# Reading an antibody interface on a Microviridae protein

The target is a nonstructural protein from an unclassified member of the Microviridae, or possibly one domain of it. The binder is an antibody Fv. Structures and binding changes alike come from a computational model, with nothing measured.

Target sequence: MLKAFSIFDNQTNVFHQPFFVEHHQVALRYFVSLCRDEKSDICKFPAAFNLFELGSFDEQSGEFLALEQKVNHGFASAYINQEK

Starting design: VH: QVQLVQSGAEVKKPGASVKVSCKASGYTSNLFFIHWVRQAPGQGLEWMGTIFMVTGVTNYAQKFQGRVSMTRDTSTSTVYMELSSLRYEDTAVYYCARSDLDVDLDPSAPYSLPLEYWGQGTLVTVSS VL: QSVLTQPASVSGSPGQSITISCTGTSSDVGRYNGVSWYQQHPGKAPKLMIYEVSKLASGVSSRFSGSKSGNTASLTISGLQAEDEADYYCFSLATDDRYVFGGGTKLTVL

Predicted starting complex, target first:
């Protein structure tokens, strides 16, 4: 079962194209890499972008399962080194 | 250097709750997980769950779902594990351990992040 | 199975090589390159020895090595020494965003 994630753009008020990963760690590493990519809008405007977990995709049945409530994994600003 | 210092030993009665603290120091970012691992006398290591320091998002072992609660306080760099409805078989040493989110790994491949740093352990004894 | 399978005990003489197996499934050990190994002496916290299947942790002797084939990871200790006598645990990520330890192996050096 794959986990579905998307980045919400608070500037345009829309979700980015969703992406699918085998574990939430992969989504977290990807989001951090965007936070560190100087060319990305996520890095430029870290308070404007949230990572959300949306649901799952069953590779055997082809079914999407949406979460009743999306899990907010925080704004990009929380992932940029702000502690210390 | 990274250090994890846990609260002292506890004696509890069956049905009570216990809250063990783990204070982290010697780090420069919150890109890490704190895991809780317990070991009953003469037994092996048992993974209980994890909390991500950045967001406080938790993931619990199914065995403990509904009895365990993990929280963090970023202002004091402290993580807490609370285990409720204690039973005699919950008598164990409880460890906190840290794993770092390694962003240099291939983001398409999940890895078991190693438990690089360990607290000293907290003995919790459940007795009447 | 919520526990990775390790032999309960292994033994060897000083100078010999020994191997400890860790068998999981295609949903944990067989799926990821993240198996790690921990050494635990009596009364002490575990110590990381090997991570990412085969990488030595900082300060760990090159006498320790790790490998994986299919659903089985292996820890090999060459040039066995008395100080190697301890309990050894493998640890893996599982597909359900959970983690799992092996049952542990007591290594005795005779």
């Amino acid at each position: 079962m794959l986990k579905a994630f998307s980045i919400f753009d608070n500037q345009t008020n829309v979700f980015h194209q969703p992406f699918f990963v085998e574990h939430h760690q992969v989504a977290l590493r990807y989001f951090v890499s965007l936070c560190r990519d100087e060319k990305s809008d996520i890095c430029k405007f870290p308070a404007a972008f949230n990572l959300f977990e949306l649901g799952s995709f069953d590779e055997q049945s082809g079914e999407f399962l949406a979460l009743e409530q999306k899990v907010n994994h925080g704004f990009a600003s929380a992932y940029i080194n702000q502690e210390k | 250097q990274v250090q994890l210092v846990q609260s002292g030993a506890e004696v509890k009665k069956p049905g009570a709750s216990v809250k063990v603290s783990c204070k982290a120091s010697g780090y420069t970012s919150n890109l890490f997980f704190i895991h809780w691992v317990r070991q009953a006398p003469g037994q092996g290591l048992e993974w209980m769950g994890t909390i991500f320091m950045v967001t406080g998002v938790t993931n619990y072992a199914q065995k403990f779902q509904g009895r365990v609660s993990m929280t963090r306080d970023t202002s004091t760099s402290t993580v807490y594990m609370e285990l409720s409805s204690l039973r005699y078989e919950d008598t164990a040493v409880y460890y906190c351990a840290r794993s770092d989110l390694d962003v240099d790994l291939d983001p398409s491949a999940p890895y078991s992040l190693p438990l690089e740093y360990w607290g000293q352990g907290t003995l919790v004894t459940v007795s009447s | 199975q919520s526990v990775l399978t390790q032999p309960a005990s292994v033994s060897g003489s000083p100078g010999q090589s020994i191997t400890i197996s860790c068998t999981g499934t295609s949903s944990d050990v067989g799926r990821y390159n993240g198996v790690s190994w921990y050494q635990q002496h009596p009364g002490k916290a575990p110590k990381l020895m090997i991570y990412e299947v085969s990488k030595l942790a900082s300060g760990v002797s090159s006498r320790f090595s790790g490998s994986k084939s299919g659903n089985t990871a292996s820890l090999t200790i060459s040039g066995l020494q008395a100080e190697d006598e301890a309990d050894y645990y493998c640890f893996s990520l599982a597909t359900d965003d959970r983690y799992v330890f092996g049952g542990g192996t007591k290594l005795t050096v005779l």

Numbering runs sequentially along each chain. Initially, heavy-chain Leu31, Phe33, Leu101 and Val103 rest on the target helix carrying Leu28, Arg29 and Val32. Heavy-chain CDR-H2 covers target His73, Ala78 and Tyr79. Light-chain Arg31 and Asp97 form salt bridges with target Glu22 and Lys3, respectively.

Each candidate is compared with the parent sequence, the best design up to that point.

## Heavy-chain Val103Asp + light-chain Asp97Glu

What do acidic substitutions in CDR-H3 and CDR-L3 do?

Result: The candidate scores level with the parent sequence, which stays. Heavy-chain Asp103 trades packing on target Val32 for a salt bridge with Arg36. Light-chain Glu97 keeps its packing but loses the salt bridge to target Lys3 and lies near the like-charged Glu53. These effects may cancel.

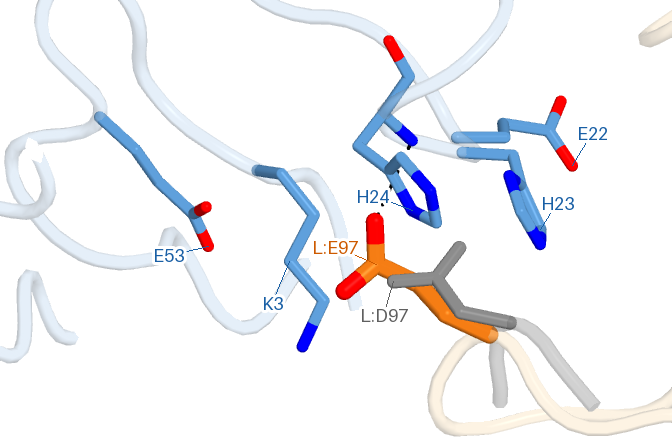
Light-chain Asp97Glu near target Lys3, His23, His24 and Glu53, with the old side chain gray, the new one orange and target residues blue. Only one of the repeated predictions is pictured each time, with dashes for its possible hydrogen bonds; the text follows the consensus of the predictions, so the two can differ.

## Heavy-chain Phe52Met + Asp106Asn

What happens with methionine in CDR-H2 and one less charge in CDR-H3?

Result: No real change is predicted, and neither mutation is kept. Heavy-chain Met52 gives up the ring's packing on target Leu28 and Tyr79, while position 106 still only grazes Arg29. Heavy-chain Leu31 picks up target Tyr79 and Gln82, perhaps compensating.

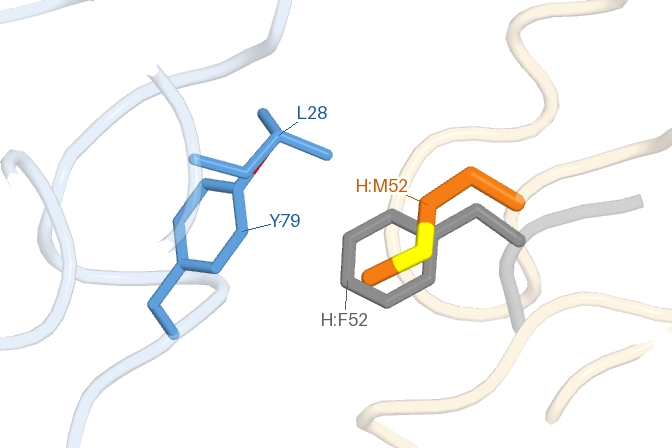
Heavy-chain Phe52Met beside target Leu28 and Tyr79.

## Heavy-chain Phe52Tyr + Leu101Val

How do an added hydroxyl and a shorter CDR-H3 side chain fare?

Result: The predicted loss is large. In the parent sequence, both residues touch target Leu28. The candidate cannot be placed reliably on the target, so its contacts offer no explanation, and neither mutation can be singled out.

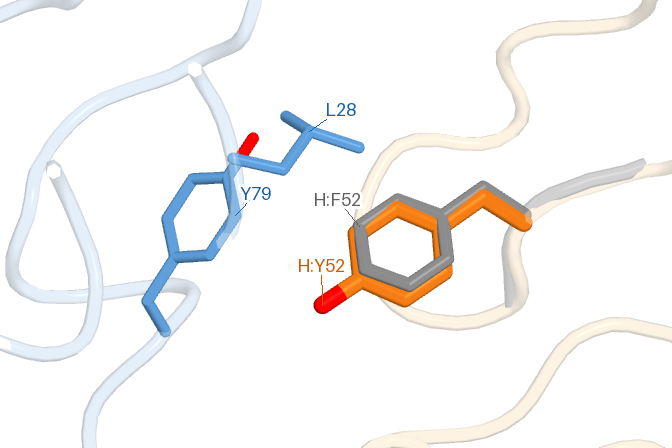
Heavy-chain Phe52Tyr laid onto the parent sequence's pose, with target Leu28 and Tyr79.

## Heavy-chain Leu101Ile + Pro110Arg

What follows from a leucine isomer and a positive charge in CDR-H3?

Result: The pair is expected to hurt. Heavy-chain Leu101 lies against target Leu28 and Arg29, whereas isoleucine, branching nearer the backbone, only brushes Leu28. Heavy-chain Arg110 gains a salt bridge to target Glu22 but leaves Val26. The lost packing may outweigh the new charge pair.

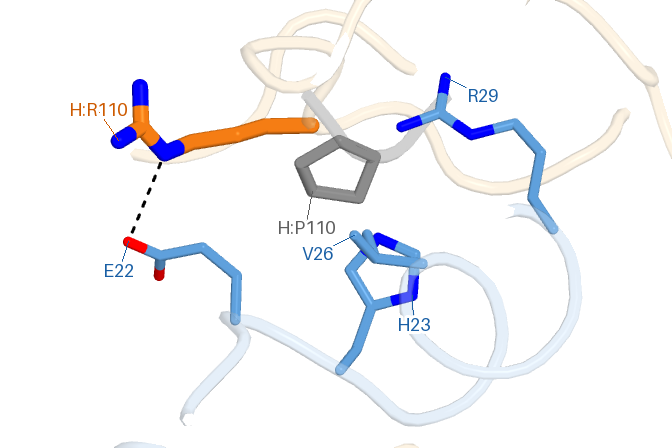
Heavy-chain Pro110Arg with target Glu22, His23, Val26 and Arg29.

## Heavy-chain Phe52Arg + light-chain Thr95Leu

How does arginine in CDR-H2 combine with leucine in CDR-L3?

Result: This candidate scores below the parent sequence. Heavy-chain Arg52 replaces packing on target Leu28 and Tyr79 with hydrogen bonds to His24, His73 and Tyr79, and heavy-chain Phe33 also loses Leu28. Light-chain position 95 makes no lasting contact either way. A charge may be unwelcome beside this hydrophobic patch.

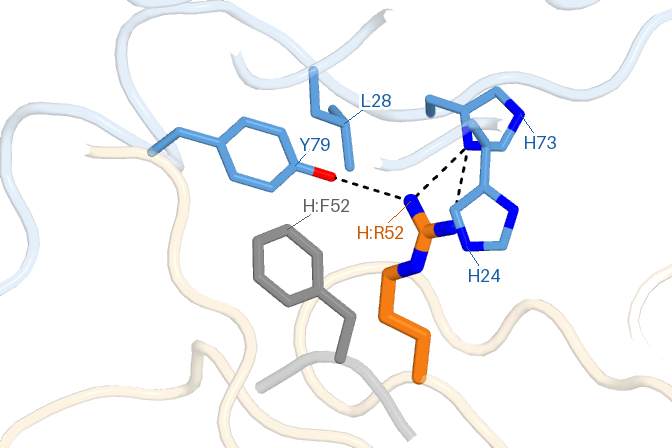
Heavy-chain Phe52Arg among target His24, Leu28, His73 and Tyr79.

## Heavy-chain Phe52Trp + Asp102Trp

What does tryptophan do in both CDR-H2 and CDR-H3?

Result: The prediction hardly moves, so the parent sequence stands. Heavy-chain Trp52 preserves packing on target Leu28 and Tyr79 and adds a hydrogen bond to Tyr79. Heavy-chain Trp102, like the aspartate, only skims target Arg29. There seems to be room for bulk, but little reward.

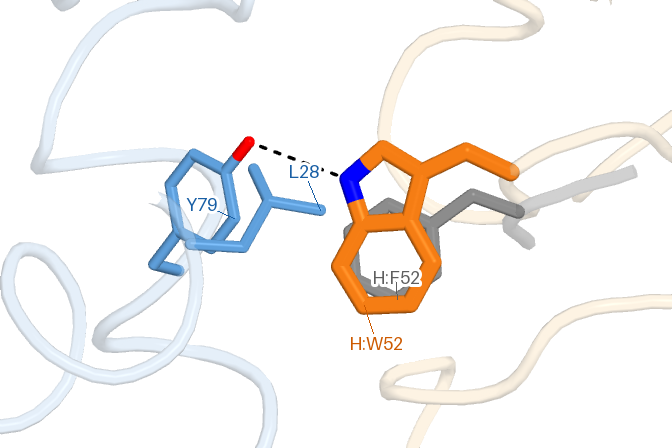
Heavy-chain Phe52Trp next to target Leu28 and Tyr79.

## Heavy-chain Ala109Glu + Pro110Glu

How do neighboring glutamates in CDR-H3 fare?

Result: The pair brings a predicted gain and joins the parent sequence. The backbone hydrogen bond to target Arg29 shifts from heavy-chain position 109 to 110, and the proline's packing on target Glu22 and Val26 goes. Heavy-chain Glu109 has no stable contact. Extra negative charge near that arginine may help, but the contacts don't explain the gain.

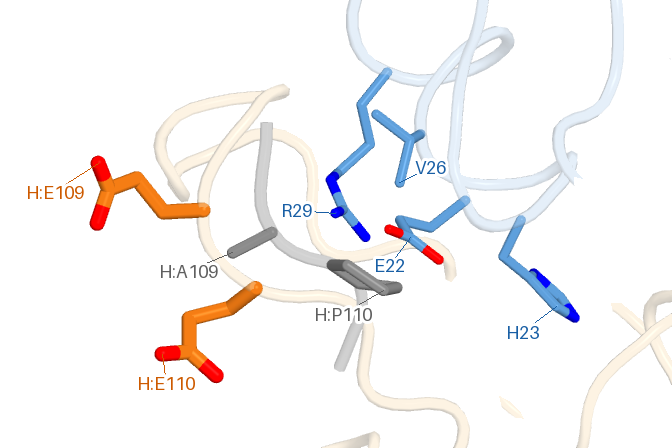
Heavy-chain Pro110Glu and Ala109Glu with target Glu22, His23, Val26 and Arg29.

## Heavy-chain Phe33Tyr + Ser112Thr

What comes of a hydroxyl in CDR-H1 and a methyl in CDR-H3?

Result: Together they are expected to hurt. Heavy-chain Tyr33 leaves target Leu28, instead packing on Gln25 and hydrogen bonding to His24. Heavy-chain position 112 loses its faint touch on target Gln25. Uncovering the hydrophobic Leu28 is a plausible cost.

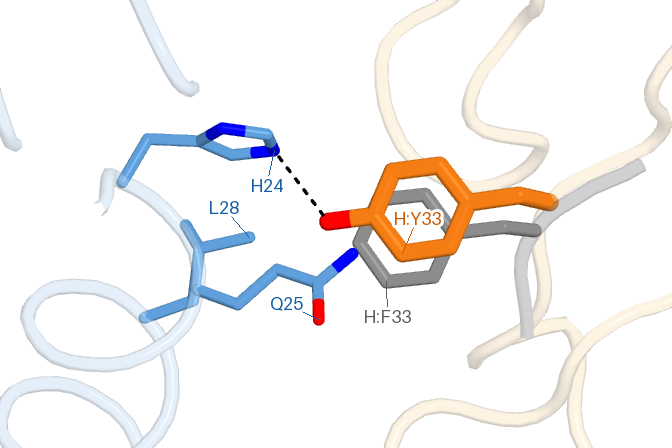
Heavy-chain Phe33Tyr with target His24, Gln25 and Leu28.

## Heavy-chain Tyr111Leu

What if this CDR-H3 ring becomes aliphatic?

Result: The candidate roughly ties with the parent sequence, and tyrosine stays. The ring covers target Glu22, His23 and Val26, while leucine reaches only His23. Light-chain Tyr32 gains packing and a hydrogen bond at target Glu22, possibly making up the difference.

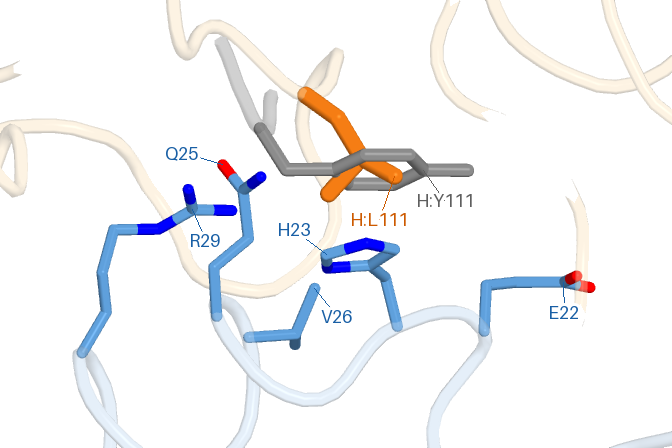
Heavy-chain Tyr111Leu near target Glu22, His23 and Val26.

## Heavy-chain Val57Ile

Does an extra carbon matter here in CDR-H2?

Result: The predicted effect is negligible, and valine remains. It sits on target strand residues Val71 and His73, while isoleucine holds only His73. The added bulk finds no new surface to cover.

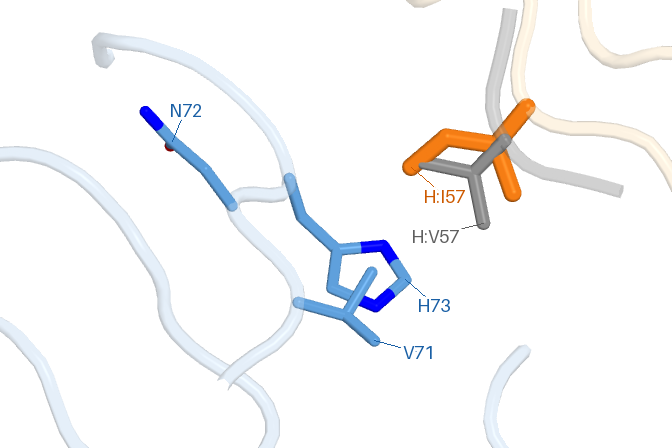
Heavy-chain Val57Ile beside target Val71, Asn72 and His73.

## Heavy-chain Leu101Trp

What does a large ring do at this CDR-H3 position?

Result: This single mutation gives a predicted loss. Tryptophan keeps target Leu28 and Arg29 and adds Gln25. However, heavy-chain Phe52 comes off target Leu28, light-chain Arg31 loses a salt bridge to target Glu59, and light-chain Asp97 loses its hydrogen bond to the target His24 backbone. The ring probably disturbs the wider fit.

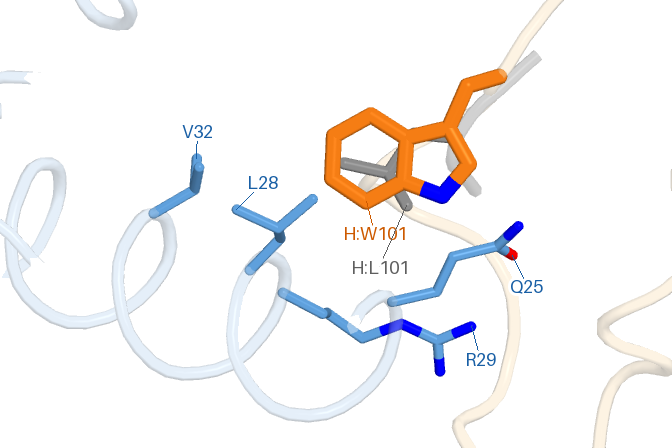
Heavy-chain Leu101Trp with target Gln25, Leu28, Arg29 and Val32.

## Heavy-chain Thr28Arg + light-chain Asp97Gln

What happens when CDR-H1 gains a charge and CDR-L3 loses one?

Result: The candidate scores below the parent sequence. Heavy-chain position 28 stays peripheral, grazing target Lys84 instead of Glu83. Light-chain Gln97 hydrogen bonds to target His23 and His24 but cannot form a salt bridge with Lys3. Since glutamate also lacks that bridge and appears tolerated, negative charge may matter more than the exact pairing.

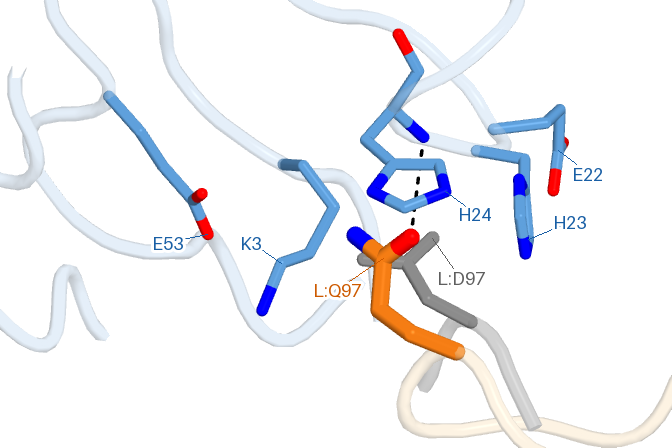
Light-chain Asp97Gln with target Lys3, His23, His24 and Glu53.

## Heavy-chain Phe33Leu + Pro107Arg

How does leucine in CDR-H1 pair with arginine in CDR-H3?

Result: A loss is predicted. Heavy-chain Leu33 fails to hold target Leu28 as the ring does. Heavy-chain Arg107 exchanges the proline's packing on target Tyr30 for a backbone hydrogen bond to Arg29. Both mutations remove packing, so either could be responsible.

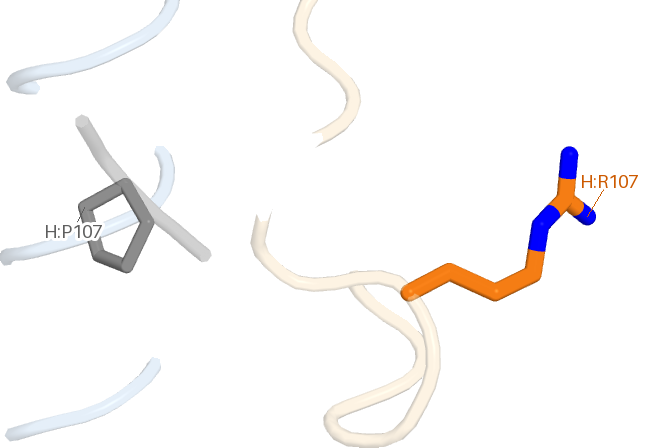
Heavy-chain Pro107Arg, with the old binder laid onto the new pose and no target residue near enough to draw.

## Heavy-chain Leu101Ser + light-chain Leu93Ala

What comes of shrinking leucines in CDR-H3 and CDR-L3?

Result: The pair is expected to hurt badly. Heavy-chain Ser101 lets go of target Leu28 and Arg29, and light-chain Ala93 no longer reaches target His23. Heavy-chain Asp102 gains polar bonds to target Gln25 and Arg29, apparently a poor substitute for the buried hydrophobic surface.

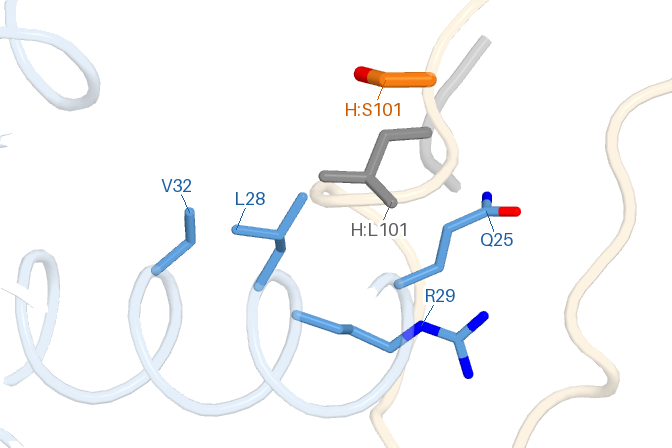
Heavy-chain Leu101Ser with target Gln25, Leu28, Arg29 and Val32.

## Heavy-chain Val54Leu

What does a longer side chain do here in CDR-H2?

Result: The candidate scores above the parent sequence and replaces it. Leucine keeps the valine's packing on target Ala78 and Tyr79 and extends to Gln82. Heavy-chain Leu31, Phe33 and Tyr111 also gain contact with target Tyr79, His24 and Arg29, respectively. The longer reach likely improves the fit against this short helix.

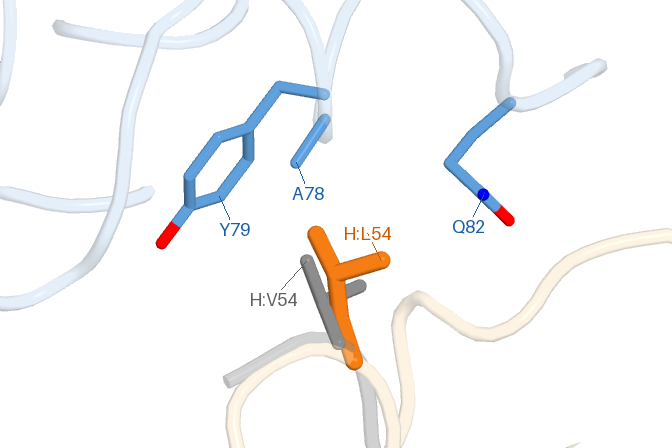
Heavy-chain Val54Leu with target Ala78, Tyr79 and Gln82.

## Light-chain Asp96Glu + Asp97Met

How do a longer acid and a methionine fare together in CDR-L3?

Result: They produce a large predicted loss. Light-chain Met97 still packs on target Lys3, His23 and His24, but the salt bridge and the hydrogen bond to the His24 backbone vanish. Light-chain position 96 loses a marginal touch on target Lys3. Packing alone seems insufficient at this polar site.

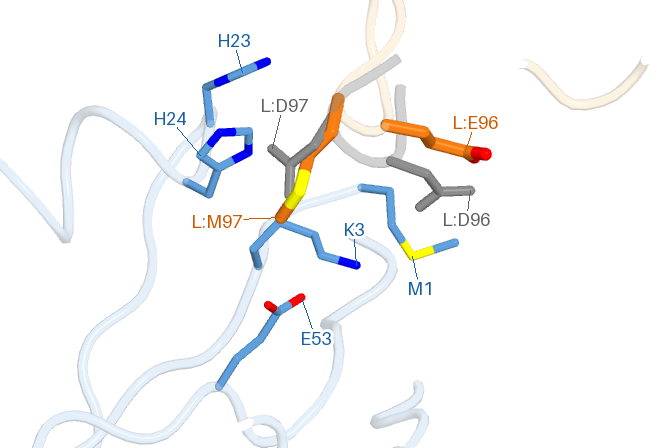
Light-chain Asp97Met and Asp96Glu near target Lys3, His23, His24 and Glu53.

## Heavy-chain Thr28Gln + Leu101Ser

What happens when the CDR-H3 serine comes with glutamine in CDR-H1?

Result: The candidate scores far below the parent sequence. Heavy-chain Leu101 here packs on target Gln25 and Leu28, while serine merely brushes Gln25. Heavy-chain Gln28 makes only a new, glancing contact with target Glu83. Heavy-chain Asp102 again adds polar bonds. With both serine candidates falling sharply, the missing leucine is the likely cause.

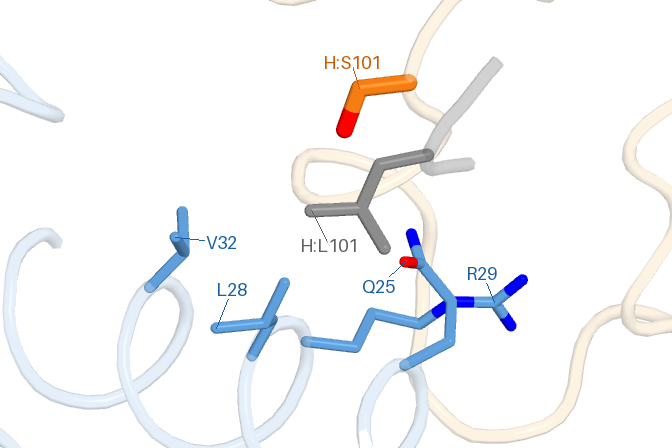
Heavy-chain Leu101Ser alongside target Gln25, Leu28, Arg29 and Val32.

## Heavy-chain Val103Thr + Leu105Arg

What follows when these hydrophobic CDR-H3 residues turn polar?

Result: The pair is expected to help and is carried forward. Heavy-chain Thr103, shaped much like valine, keeps the packing on target Val32 and turns contact with Arg36 into a hydrogen bond. Heavy-chain Arg105 gives up the leucine's packing on target Arg29. Threonine offers the clearer explanation, though neither mutation is tested alone.

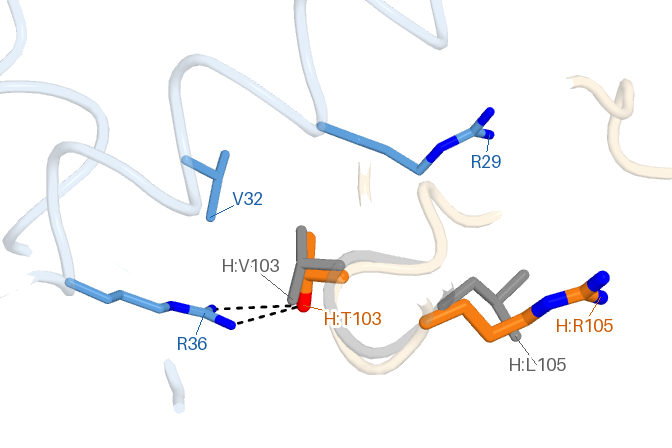
Heavy-chain Val103Thr and Leu105Arg with target Arg29, Val32 and Arg36.

## The final design and what the target wants

The best design carries heavy-chain Val54Leu + Val103Thr + Leu105Arg + Ala109Glu + Pro110Glu, with the light chain unchanged. It scores far above the start, and its predicted interface is confident.

Final design: VH: QVQLVQSGAEVKKPGASVKVSCKASGYTSNLFFIHWVRQAPGQGLEWMGTIFMLTGVTNYAQKFQGRVSMTRDTSTSTVYMELSSLRYEDTAVYYCARSDLDTDRDPSEEYSLPLEYWGQGTLVTVSS VL: QSVLTQPASVSGSPGQSITISCTGTSSDVGRYNGVSWYQQHPGKAPKLMIYEVSKLASGVSSRFSGSKSGNTASLTISGLQAEDEADYYCFSLATDDRYVFGGGTKLTVL

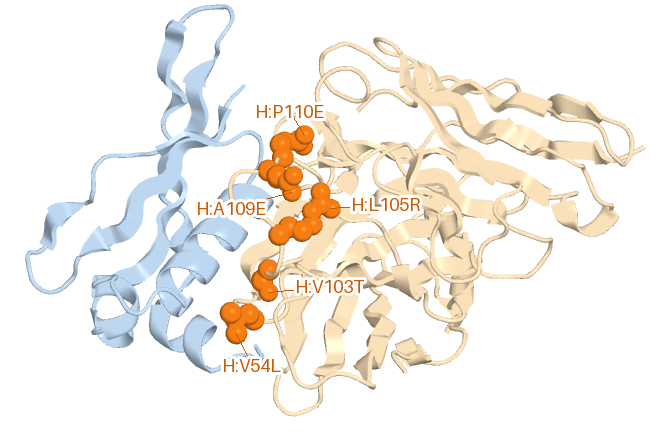
The whole final complex, with the target pale blue, the binder pale orange and side chains that differ from the start as orange spheres.

The predictions favor hydrophobic cover for target Leu28, best supplied by heavy-chain Leu101 and Phe33. Every candidate replacing either loses ground, although only Leu101Trp is isolated. Heavy-chain position 52 appears more forgiving, accepting phenylalanine, methionine or tryptophan. Along target Ala78, Tyr79 and Gln82, heavy-chain position 54 does better with leucine than valine.

Around that core, the predictions favor matched polar chemistry: an acid at light-chain position 97 near target Lys3 and His24, and, as parts of pairs, heavy-chain Thr103 between target Val32 and Arg36 and heavy-chain glutamates at 109 and 110 near target Arg29.

They argue against shrinking or enlarging heavy-chain Leu101, neutralizing light-chain Asp97, and giving up packing on target Leu28 in exchange for hydrogen bonds.